# A nanobody against mitochondrial ATP synthase subunit s

The site on this target, mitochondrial ATP synthase subunit s from Entelegynae spiders, poses a problem of mixed chemistry. Its strands display glutamates and lysines right beside tyrosine rings and aliphatic side chains. A binder has to cover the nonpolar surface while accommodating charged groups that are costly to remove from water.

Target sequence: MLQYLNKCFISKTISSKRTFYQWLNTVFNKVDEQRIKDVGPDRAAAEWLLRCGASVKWKNKDKWVSDYNMLHMEFLPKNVIEEIDASDSCIMNVGFPYLKGLKHLKIIKLHKCSYIEDTCLSMLLAVKDSLQHLEIVSCGNVTDKGILSLARLTNLKLLYLYDLPEVTDREHCLLVLQNNLPKCKLSFPVIPEA

Starting nanobody (VHH), 116 residues: EVKLVESGGGLVQPGGSLRLSCAASGSISSLIIMGWYRQTPGKQRDLVADIMEGGITLYGDSVKGRFTISRDNTKNTVYLQMNSLKPEDTAVYYCYGMTKYVDEYWGQGTQVTVSS

Modelled complex:
Amino acid sequence: MLQYLNKCFISKTISSKRTFYQWLNTVFNKVDEQRIKDVGPDRAAAEWLLRCGASVKWKNKDKWVSDYNMLHMEFLPKNVIEEIDASDSCIMNVGFPYLKGLKHLKIIKLHKCSYIEDTCLSMLLAVKDSLQHLEIVSCGNVTDKGILSLARLTNLKLLYLYDLPEVTDREHCLLVLQNNLPKCKLSFPVIPEA
Amino acid sequence: EVKLVESGGGLVQPGGSLRLSCAASGSISSLIIMGWYRQTPGKQRDLVADIMEGGITLYGDSVKGRFTISRDNTKNTVYLQMNSLKPEDTAVYYCYGMTKYVDEYWGQGTQVTVSS
């Protein structure tokens, strides 16, 4: 079963089975503290991200790692996560504690992430010291509260926000973020009218 | 290292049009953002427009509806079509680029003057 799960199994199911698949997604996201101790924070996080349909790139490597089965063949103890592409993945708040201990994480891309919501964004504080580039695009459960929580990421240099339908006061969010992140290139384009 | 080379500035009458282009050349990093800023004497640089490699655009309020930014990823070139130009559009226009690692690059600037 696990090796055949795609990026977001739940998106293909009918609504009457949604509760079962949301429970299953919670299981795939649940933090295994013993595994973190056994293989270290970067390997444990990579296992979580890949089983949830995300991809990672190691520091000083050019190749994206997307296949969970290939992780066992490509693991080296010194590999550290530099980039996360979580586009179309099923990562959710219960898994975000896996980010604790990622000392080299610079780039996170959250595009079309159905389970991402405000608490996920506040939990990015765990990687505040290294995170420089954050994209949040087409995440339908993100509101003004989640966006405002990003003001604490004082090392952030690029924040790209787009297509966030539950953010109602875009201009207030921009003002707060500009005041707290003055060295960050902040982009929140308005969606063009059809 | 990335180098940005601008062209297309000049003198134009109010209501006229100009097209700026900026070609990126140099080392291995691709630019995730390309765009244009402008500066008048005694003021800070202001965003005119930028465009992500995926095509999403952002415009400054004073140029929205009059200027159009576009990008040719095969030529690593960004264009700014400036229509309905006003005297307040007079400025030095700087090409801008940013890599995914947030390295910033600036062109040398091209003068645009809108005057009768």
């Amino acid at each position: 079963m696990l090796q055949y799960l795609n990026k977001c199994f739940i998106s293909k199911t009918i609504s009457s089975k949604r509760t079962f698949y949301q429970w299953l997604n919670t299981v795939f996201n649940k933090v295994d503290e013993q595994r973190i101790k056994d293989v270290g924070p970067d390997r444990a996080a990579a296992e979580w991200l890949l089983r949830c349909g995300a991809s990672v790139k190691w520091k000083n490597k050019d190749k994206w790692v997307s296949d969970y089965n290939m992780l066992h063949m490509e693991f080296l103890p010194k590999n550290v996560i530099e980039e996360i592409d979580a586009s179309d993945s099923c990562i959710m708040n219960v898994g975000f504690p896996y980010l604790k201990g990622l000392k080299h994480l610079k780039i996170i891309k959250l595009h079309k992430c159905s389970y991402i919501e405000d608490t996920c964004l506040s939990m990015l504080l765990a990687v505040k010291d290294s995170l420089q580039h954050l994209e949040i695009v087409s995440c339908g459960n993100v509101t003004d509260k989640g966006i405002l929580s990003l003001a604490r990421l004082t090392n952030l240099k690029l924040l790209y926000l787009y297509d966030l339908p539950e953010v109602t006061d875009r201009e207030h969010c921009l003002l707060v973020l500009q005041n707290n992140l003055p060295k960050c290139k902040l982009s929140f384009p308005v969606i063009p009218e059809a | 290292e990335v180098k940005l080379v601008e062209s297309g500035g000049g003198l134009v009458q109010p209501g006229g049009s100009l097209r700026l282009s900026c070609a990126a050349s140099g080392s291995i990093s691709s630019l995730i953002i390309m765009g244009w800023y402008r500066q008048t004497p005694g003021k800070q640089r202001d965003l005119v427009a930028d465009i992500m490699e995926g095509g999403i655009t952002l415009y400054g309020d004073s140029v929205k509806g009059r200027f159009t930014i576009s990008r040719d990823n095969t030529k690593n070139t960004v264009y700014l079509q400036m229509n309905s130009l006003k005297p307040e559009d007079t400025a030095v226009y700087y090409c801008y680029g940013m890599t995914k690692y947030v390295d910033e690059y600036w062109g040398q600037g091209t003068q645009v003057t809108v005057s009768s």

Target and binder are modeled together, so every structure and binding outcome here is a prediction and none is a measurement. Residues are numbered sequentially along each chain, without an antibody numbering scheme.

In the starting model, the binder's CDR3 reaches from target Glu82 and Glu83 across Ile107 to Leu158, while CDR2 lies over target Tyr160, Tyr162 and Pro189. Side chains from all three CDRs and the framework gather around target Lys185. Each step makes one replacement in the running best, initially the starting design, and is compared with it.

## CDR2 and the CDR3 tyrosine

Step 1 is E53S, in CDR2, and predicted affinity decreases. Neither the binder's Glu53 nor the serine keeps a steady contact with the target, so the contacts do not explain the loss. Longer-range electrostatics or a change in loop shape could be involved. Glu53 stays.

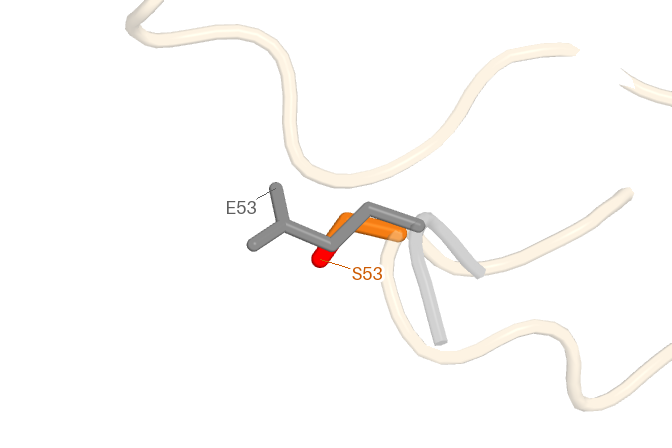
E53S, with no target residue near enough to draw; in the close-ups the old side chain is gray, the new one orange and target residues blue. Each close-up shows one of several predicted models, with close polar atoms joined by dashes; the description keeps to bonds found in a majority of the models.

Step 2, D50I, brings a large decrease in predicted affinity. The binder's Asp50, in CDR2, forms a salt bridge with target Lys185, and with isoleucine there the model finds no reliable binding arrangement. The likely cause is that a hydrocarbon side chain cannot compensate the lysine's charge as the binder closes around it. Asp50 is retained.

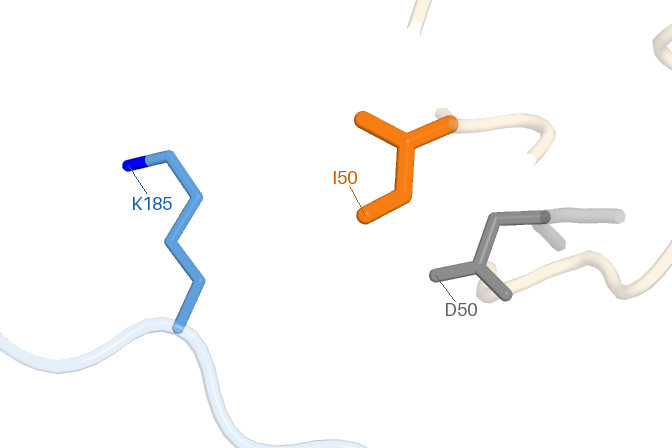
D50I beside target Lys185.

With Y101N in step 3, predicted affinity decreases. The binder's Tyr101, in CDR3, hydrogen-bonds to target Glu82 and Glu83 and rests against Ile107. Asparagine only grazes target Ile107 and Gln132, although the neighboring binder Val102 gains contact with Gln132. An amide can donate hydrogen bonds, but this one is probably too short to reach the glutamates. The tyrosine stays.

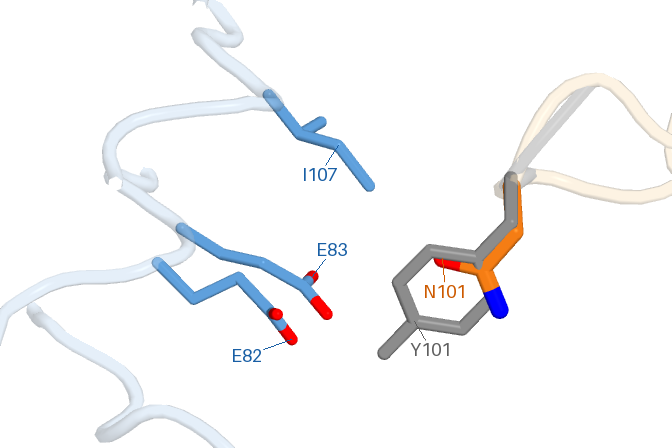
Y101N with target Glu82, Glu83 and Ile107.

Step 4 tries I56M in CDR2, and predicted affinity decreases sharply. The binder's Ile56 nestles against target Tyr160, Tyr162 and Pro189, whereas the methionine variant yields no dependable model of the complex. Both residues are nonpolar and similar in volume, which suggests that shape matters here: isoleucine branches close to the backbone, while methionine is long and flexible. The starting design remains the running best.

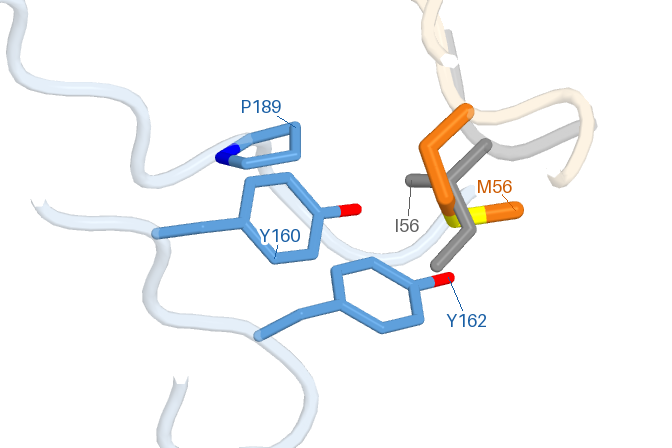
I56M with target Tyr160, Tyr162 and Pro189.

## CDR1 and the end of CDR2

In step 5, L31F in CDR1, predicted affinity increases. Neither leucine nor phenylalanine at binder position 31 touches the target steadily. The new contacts appear in CDR3, where Tyr101 now also presses against target Glu83 and Val102 meets target Gln132. The larger ring may influence how the loops settle, though the contacts do not establish that link. L31F is carried forward into the new running best.

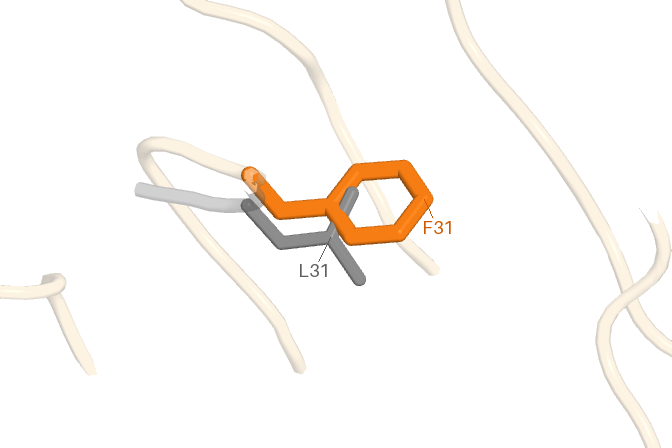
L31F, with no target residue close enough to be shown.

T57V, in step 6, leaves predicted affinity essentially unchanged. The binder's Thr57, in CDR2, only brushes target Pro189, and valine does the same. Exchanging a hydroxyl for a methyl preserves the branched shape, and the target seems to engage this side chain too little to distinguish them. The running best keeps Thr57.

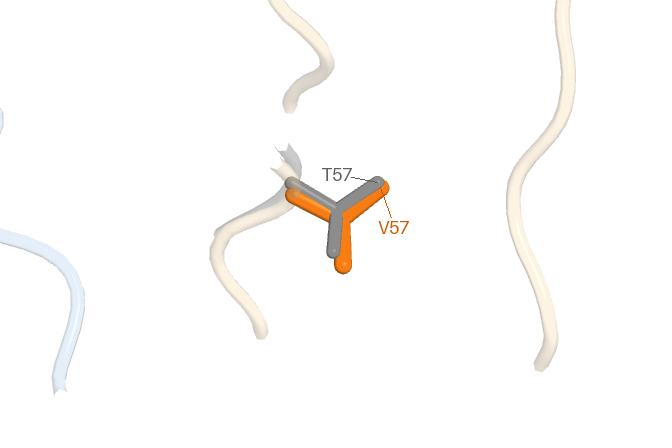
T57V, with no target residue within drawing distance.

Step 7 makes L58D, and predicted affinity holds about level. In the running best, Leu58 of CDR2 lies against target Ser187 and Pro189; aspartate keeps only the proline contact. That a charge is accepted in place of a nonpolar group suggests a partly exposed position where water can still reach the carboxylate. The replacement is not adopted.

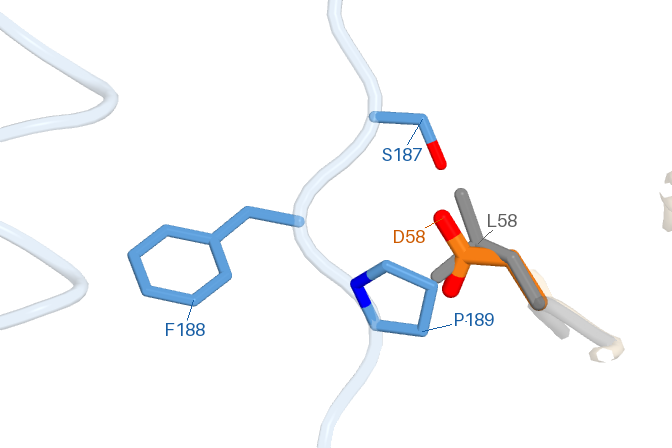
L58D with target Ser187, Phe188 and Pro189.

## CDR3 and binder position 52

Predicted affinity is about the same after step 8, V102T. The binder's Val102, in CDR3, sits against target Gln132 and Lys157, and threonine preserves both contacts. These loop residues have polar ends, so they can plausibly neighbor either a methyl or a hydroxyl on a side chain of this size. Val102 remains.

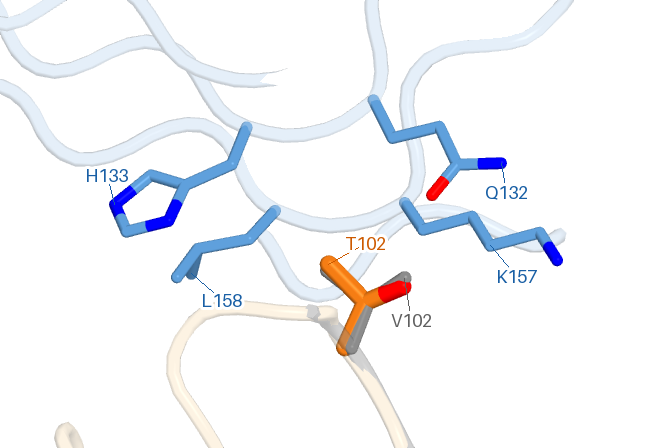
V102T with target Gln132, His133, Lys157 and Leu158.

Step 9, M52F, also produces no clear change in predicted affinity. The binder's Met52, in CDR2, leans on target Tyr160. Phenylalanine maintains that contact and extends to target Glu135. There appears to be room for a ring, but covering a carboxylate without offering it a hydrogen bond may add little. Met52 is kept.

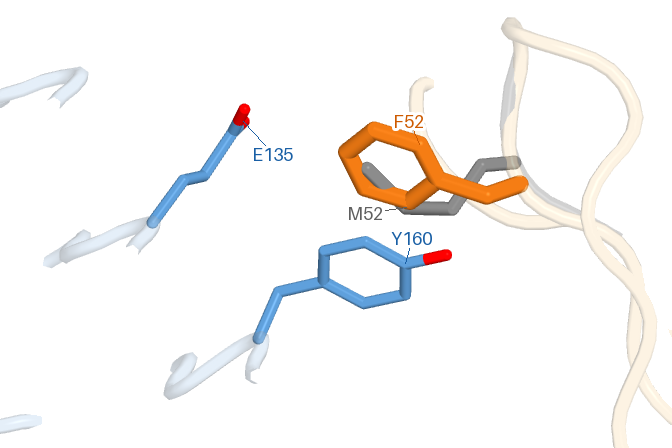
M52F with target Glu135 and Tyr160.

Step 10 introduces Y101T, and predicted affinity decreases. In the running best, Tyr101 both hydrogen-bonds to and lies against target Glu82 and Glu83, and it covers Ile107. Threonine makes only glancing contact with target Ile107 and Gln132, and binder Ile33 loses its contact with target Leu158. As with asparagine, a polar group near the backbone seems unable to stand in for a hydroxyl at the end of a ring. Tyr101 stays.

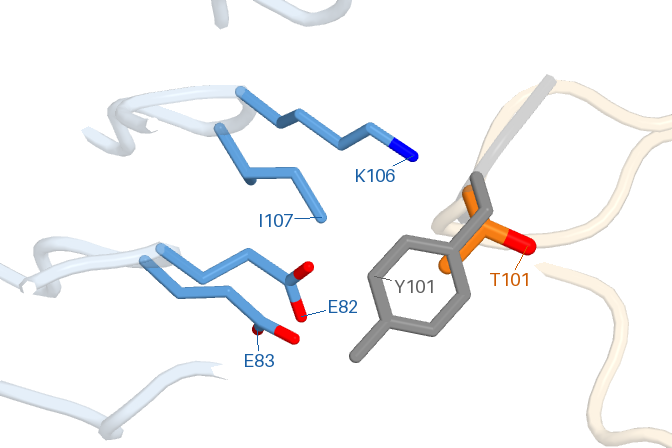
Y101T with target Glu82, Glu83, Lys106 and Ile107.

Y101V follows in step 11, with a large decrease in predicted affinity. The model no longer places the binder with confidence, so valine's contacts cannot be described. It lacks both the tyrosine's reach and any side-chain donor for target Glu82 and Glu83. Together, the replacements here suggest a need for length and hydrogen bonding, with a short, nonpolar residue meeting neither. The running best is unchanged.

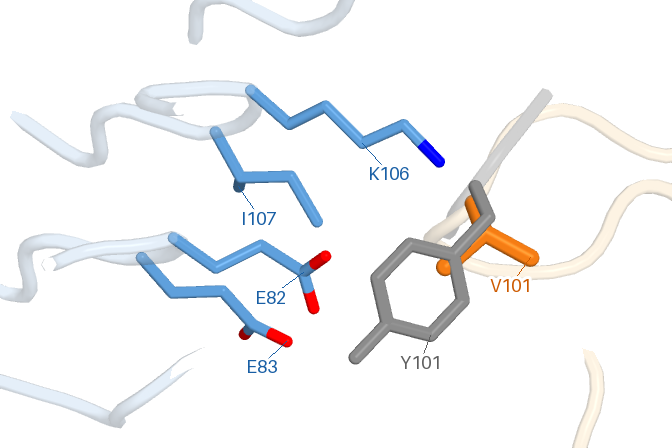
Y101V with target Glu82, Glu83, Lys106 and Ile107.

## CDR2 opposite target Tyr160

Step 12 is G54D, and predicted affinity increases. The binder's Gly54 has no steady target contact, whereas aspartate hydrogen-bonds to target Tyr160 and rests against it. Binder Ile56 gives up its own contact with that tyrosine. A carboxylate is a good acceptor for a phenolic hydroxyl, and the new bond plausibly outweighs the lost nonpolar contact. The running best becomes L31F+G54D.

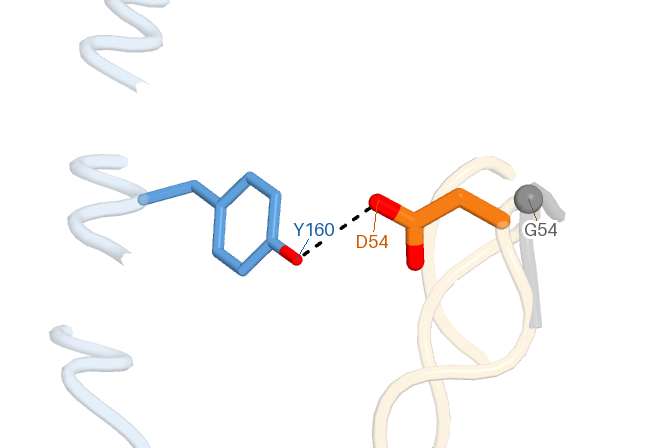
G54D beside target Tyr160.

With D54F in step 13, predicted affinity decreases steeply. Phenylalanine loses the aspartate's hydrogen bond and contact with target Tyr160 and meets target His111 instead. Elsewhere, binder Tyr96 gains contact with target Lys185, but Ile32 loses target Leu158 and Tyr101 no longer lies snugly against target Glu82. These scattered changes suggest that the bulky ring shifts the binder as well as removing an acceptor. Asp54 is retained.

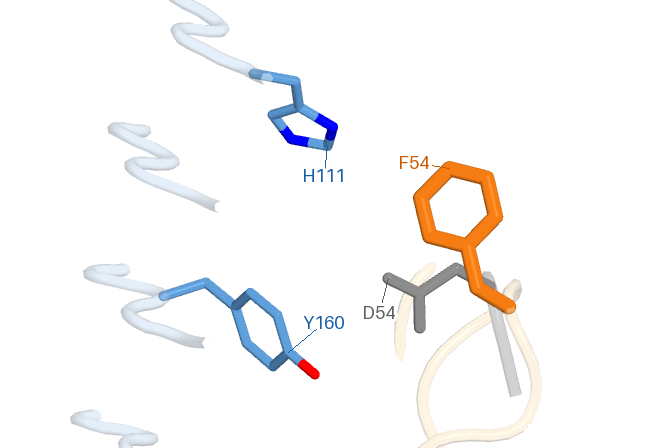
D54F with target His111 and Tyr160.

## The isoleucines of CDR2 and CDR1

Step 14, I56V, leaves predicted affinity much as it was. The binder's Ile56 now contacts target Tyr162 and Pro189, and valine reaches both. Valine is one carbon smaller but remains nonpolar and branched at the beta carbon, which appears sufficient for this patch. The running best keeps isoleucine.

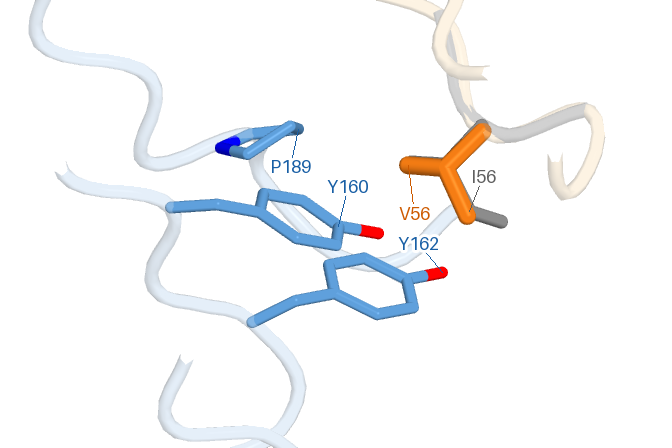
I56V with target Tyr160, Tyr162 and Pro189.

For I33L in step 15, predicted affinity shows no appreciable change. The binder's Ile33, in CDR1, touches target Leu158 and Lys185; leucine keeps only the lysine contact. The Leu158 contact may be dispensable because other binder residues, Ile32 and Met98, also cover it in the running best. Ile33 stays.

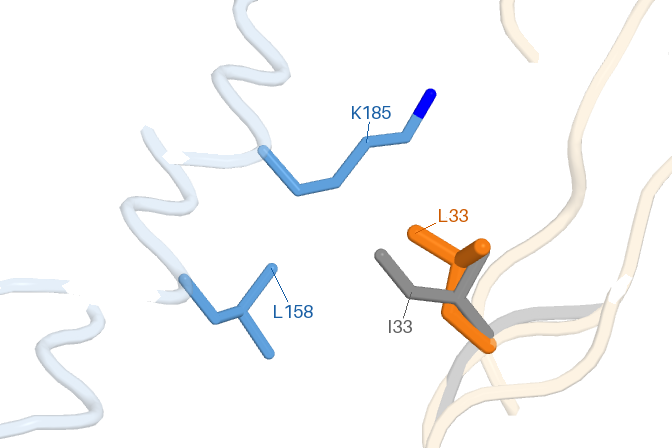
I33L with target Leu158 and Lys185.

Step 16 repeats I56M, now on L31F+G54D, and predicted affinity decreases sharply again. This time the complex can be interpreted: methionine touches target Tyr160 as well as isoleucine's partners, Tyr162 and Pro189. Binder Leu58 loses target Pro189, while Tyr96 gains target Lys185. These changes do not readily explain so large a loss, though the longer, unbranched chain may seat CDR2 less well. The replacement is discarded.

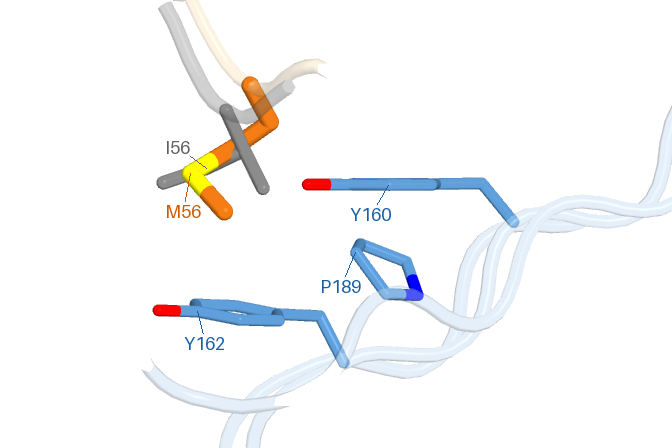
I56M with target Tyr160, Tyr162 and Pro189.

Predicted affinity decreases greatly with I56S in step 17. Where the binder's isoleucine rests on target Tyr162 and Pro189, serine gives no trustworthy bound structure. It is small, polar and unbranched, so it probably offers too little nonpolar surface to these rings. Ile56 remains.

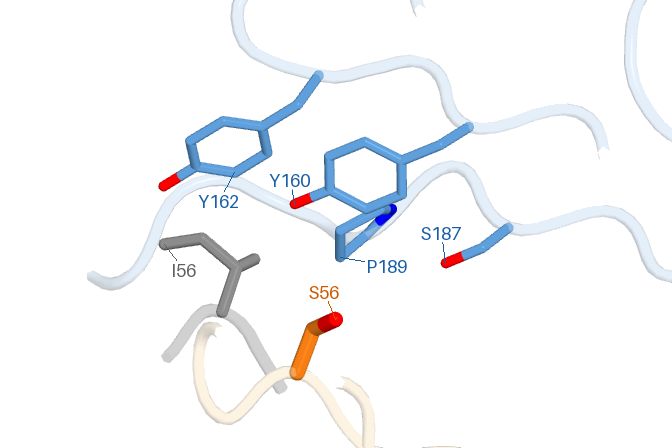
I56S with target Tyr160, Tyr162, Ser187 and Pro189.

Step 18 makes I56T, and the decrease in predicted affinity is again large. No reliable arrangement of the complex emerges. Threonine has nearly the shape of the tolerated valine, so the likely fault is a hydroxyl facing target Tyr162 and Pro189 in place of a methyl. Read with methionine and serine, this suggests that the position needs beta branching and nonpolar character together. Ile56 is kept.

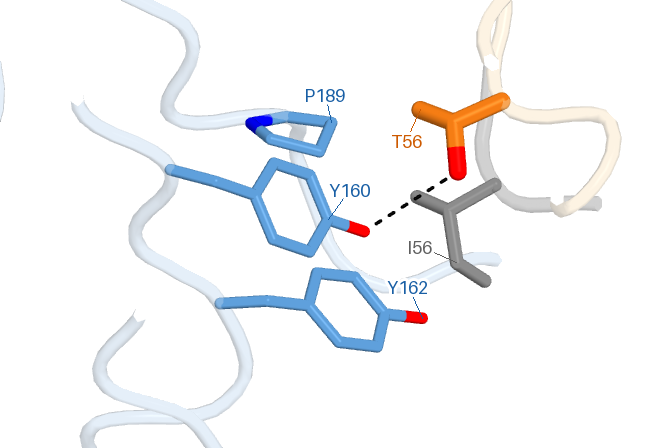
I56T with target Tyr160, Tyr162 and Pro189.

## The interface as a whole

The best design overall is L31F+G54D. Its modeled interface is confident, and its predicted affinity shows a large increase over the start.

Final sequence: EVKLVESGGGLVQPGGSLRLSCAASGSISSFIIMGWYRQTPGKQRDLVADIMEDGITLYGDSVKGRFTISRDNTKNTVYLQMNSLKPEDTAVYYCYGMTKYVDEYWGQGTQVTVSS

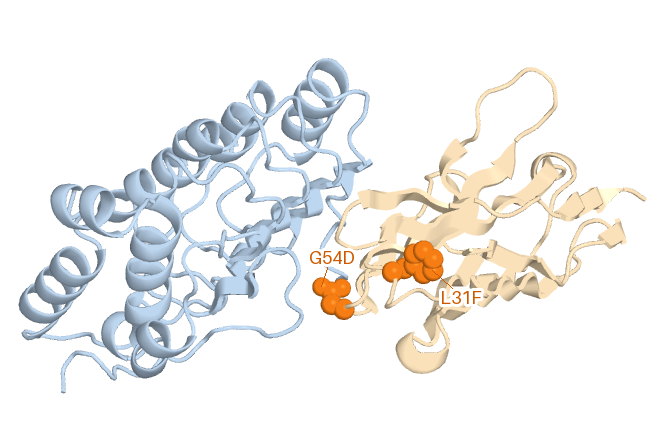
The whole final complex, with the target pale blue, the binder pale orange and the side chains that differ from the start as orange spheres.

The predictions favor specific partners for the target's polar groups. Binder Asp50 supplies a negative charge for target Lys185, Tyr101 brings a long aromatic donor to Glu82 and Glu83 while covering Ile107, and Asp54 offers a compact hydrogen-bonding partner to Tyr160. Against target Tyr162 and Pro189, they favor a nonpolar, beta-branched residue at binder position 56, either isoleucine or valine. They also prefer Phe31 to leucine and Glu53 to serine, for reasons that direct contacts leave unexplained.

Other modeled contacts go untested. Binder Tyr37 hydrogen-bonds to target Lys185, and Met98 lies against Leu158 and Lys185. Binder Lys100 forms a salt bridge with target Glu83 and a backbone hydrogen bond with His133, while sitting near the like charge of Lys57. Binder positions 33, 52, 57, 58 and 102 each accept the one alternative tried, without a predicted gain.

The predictions disfavor trading the charge at binder position 50 for a hydrocarbon, shortening the side chain at 101, placing a bulky ring at 54, and putting a polar or long, flexible residue at 56.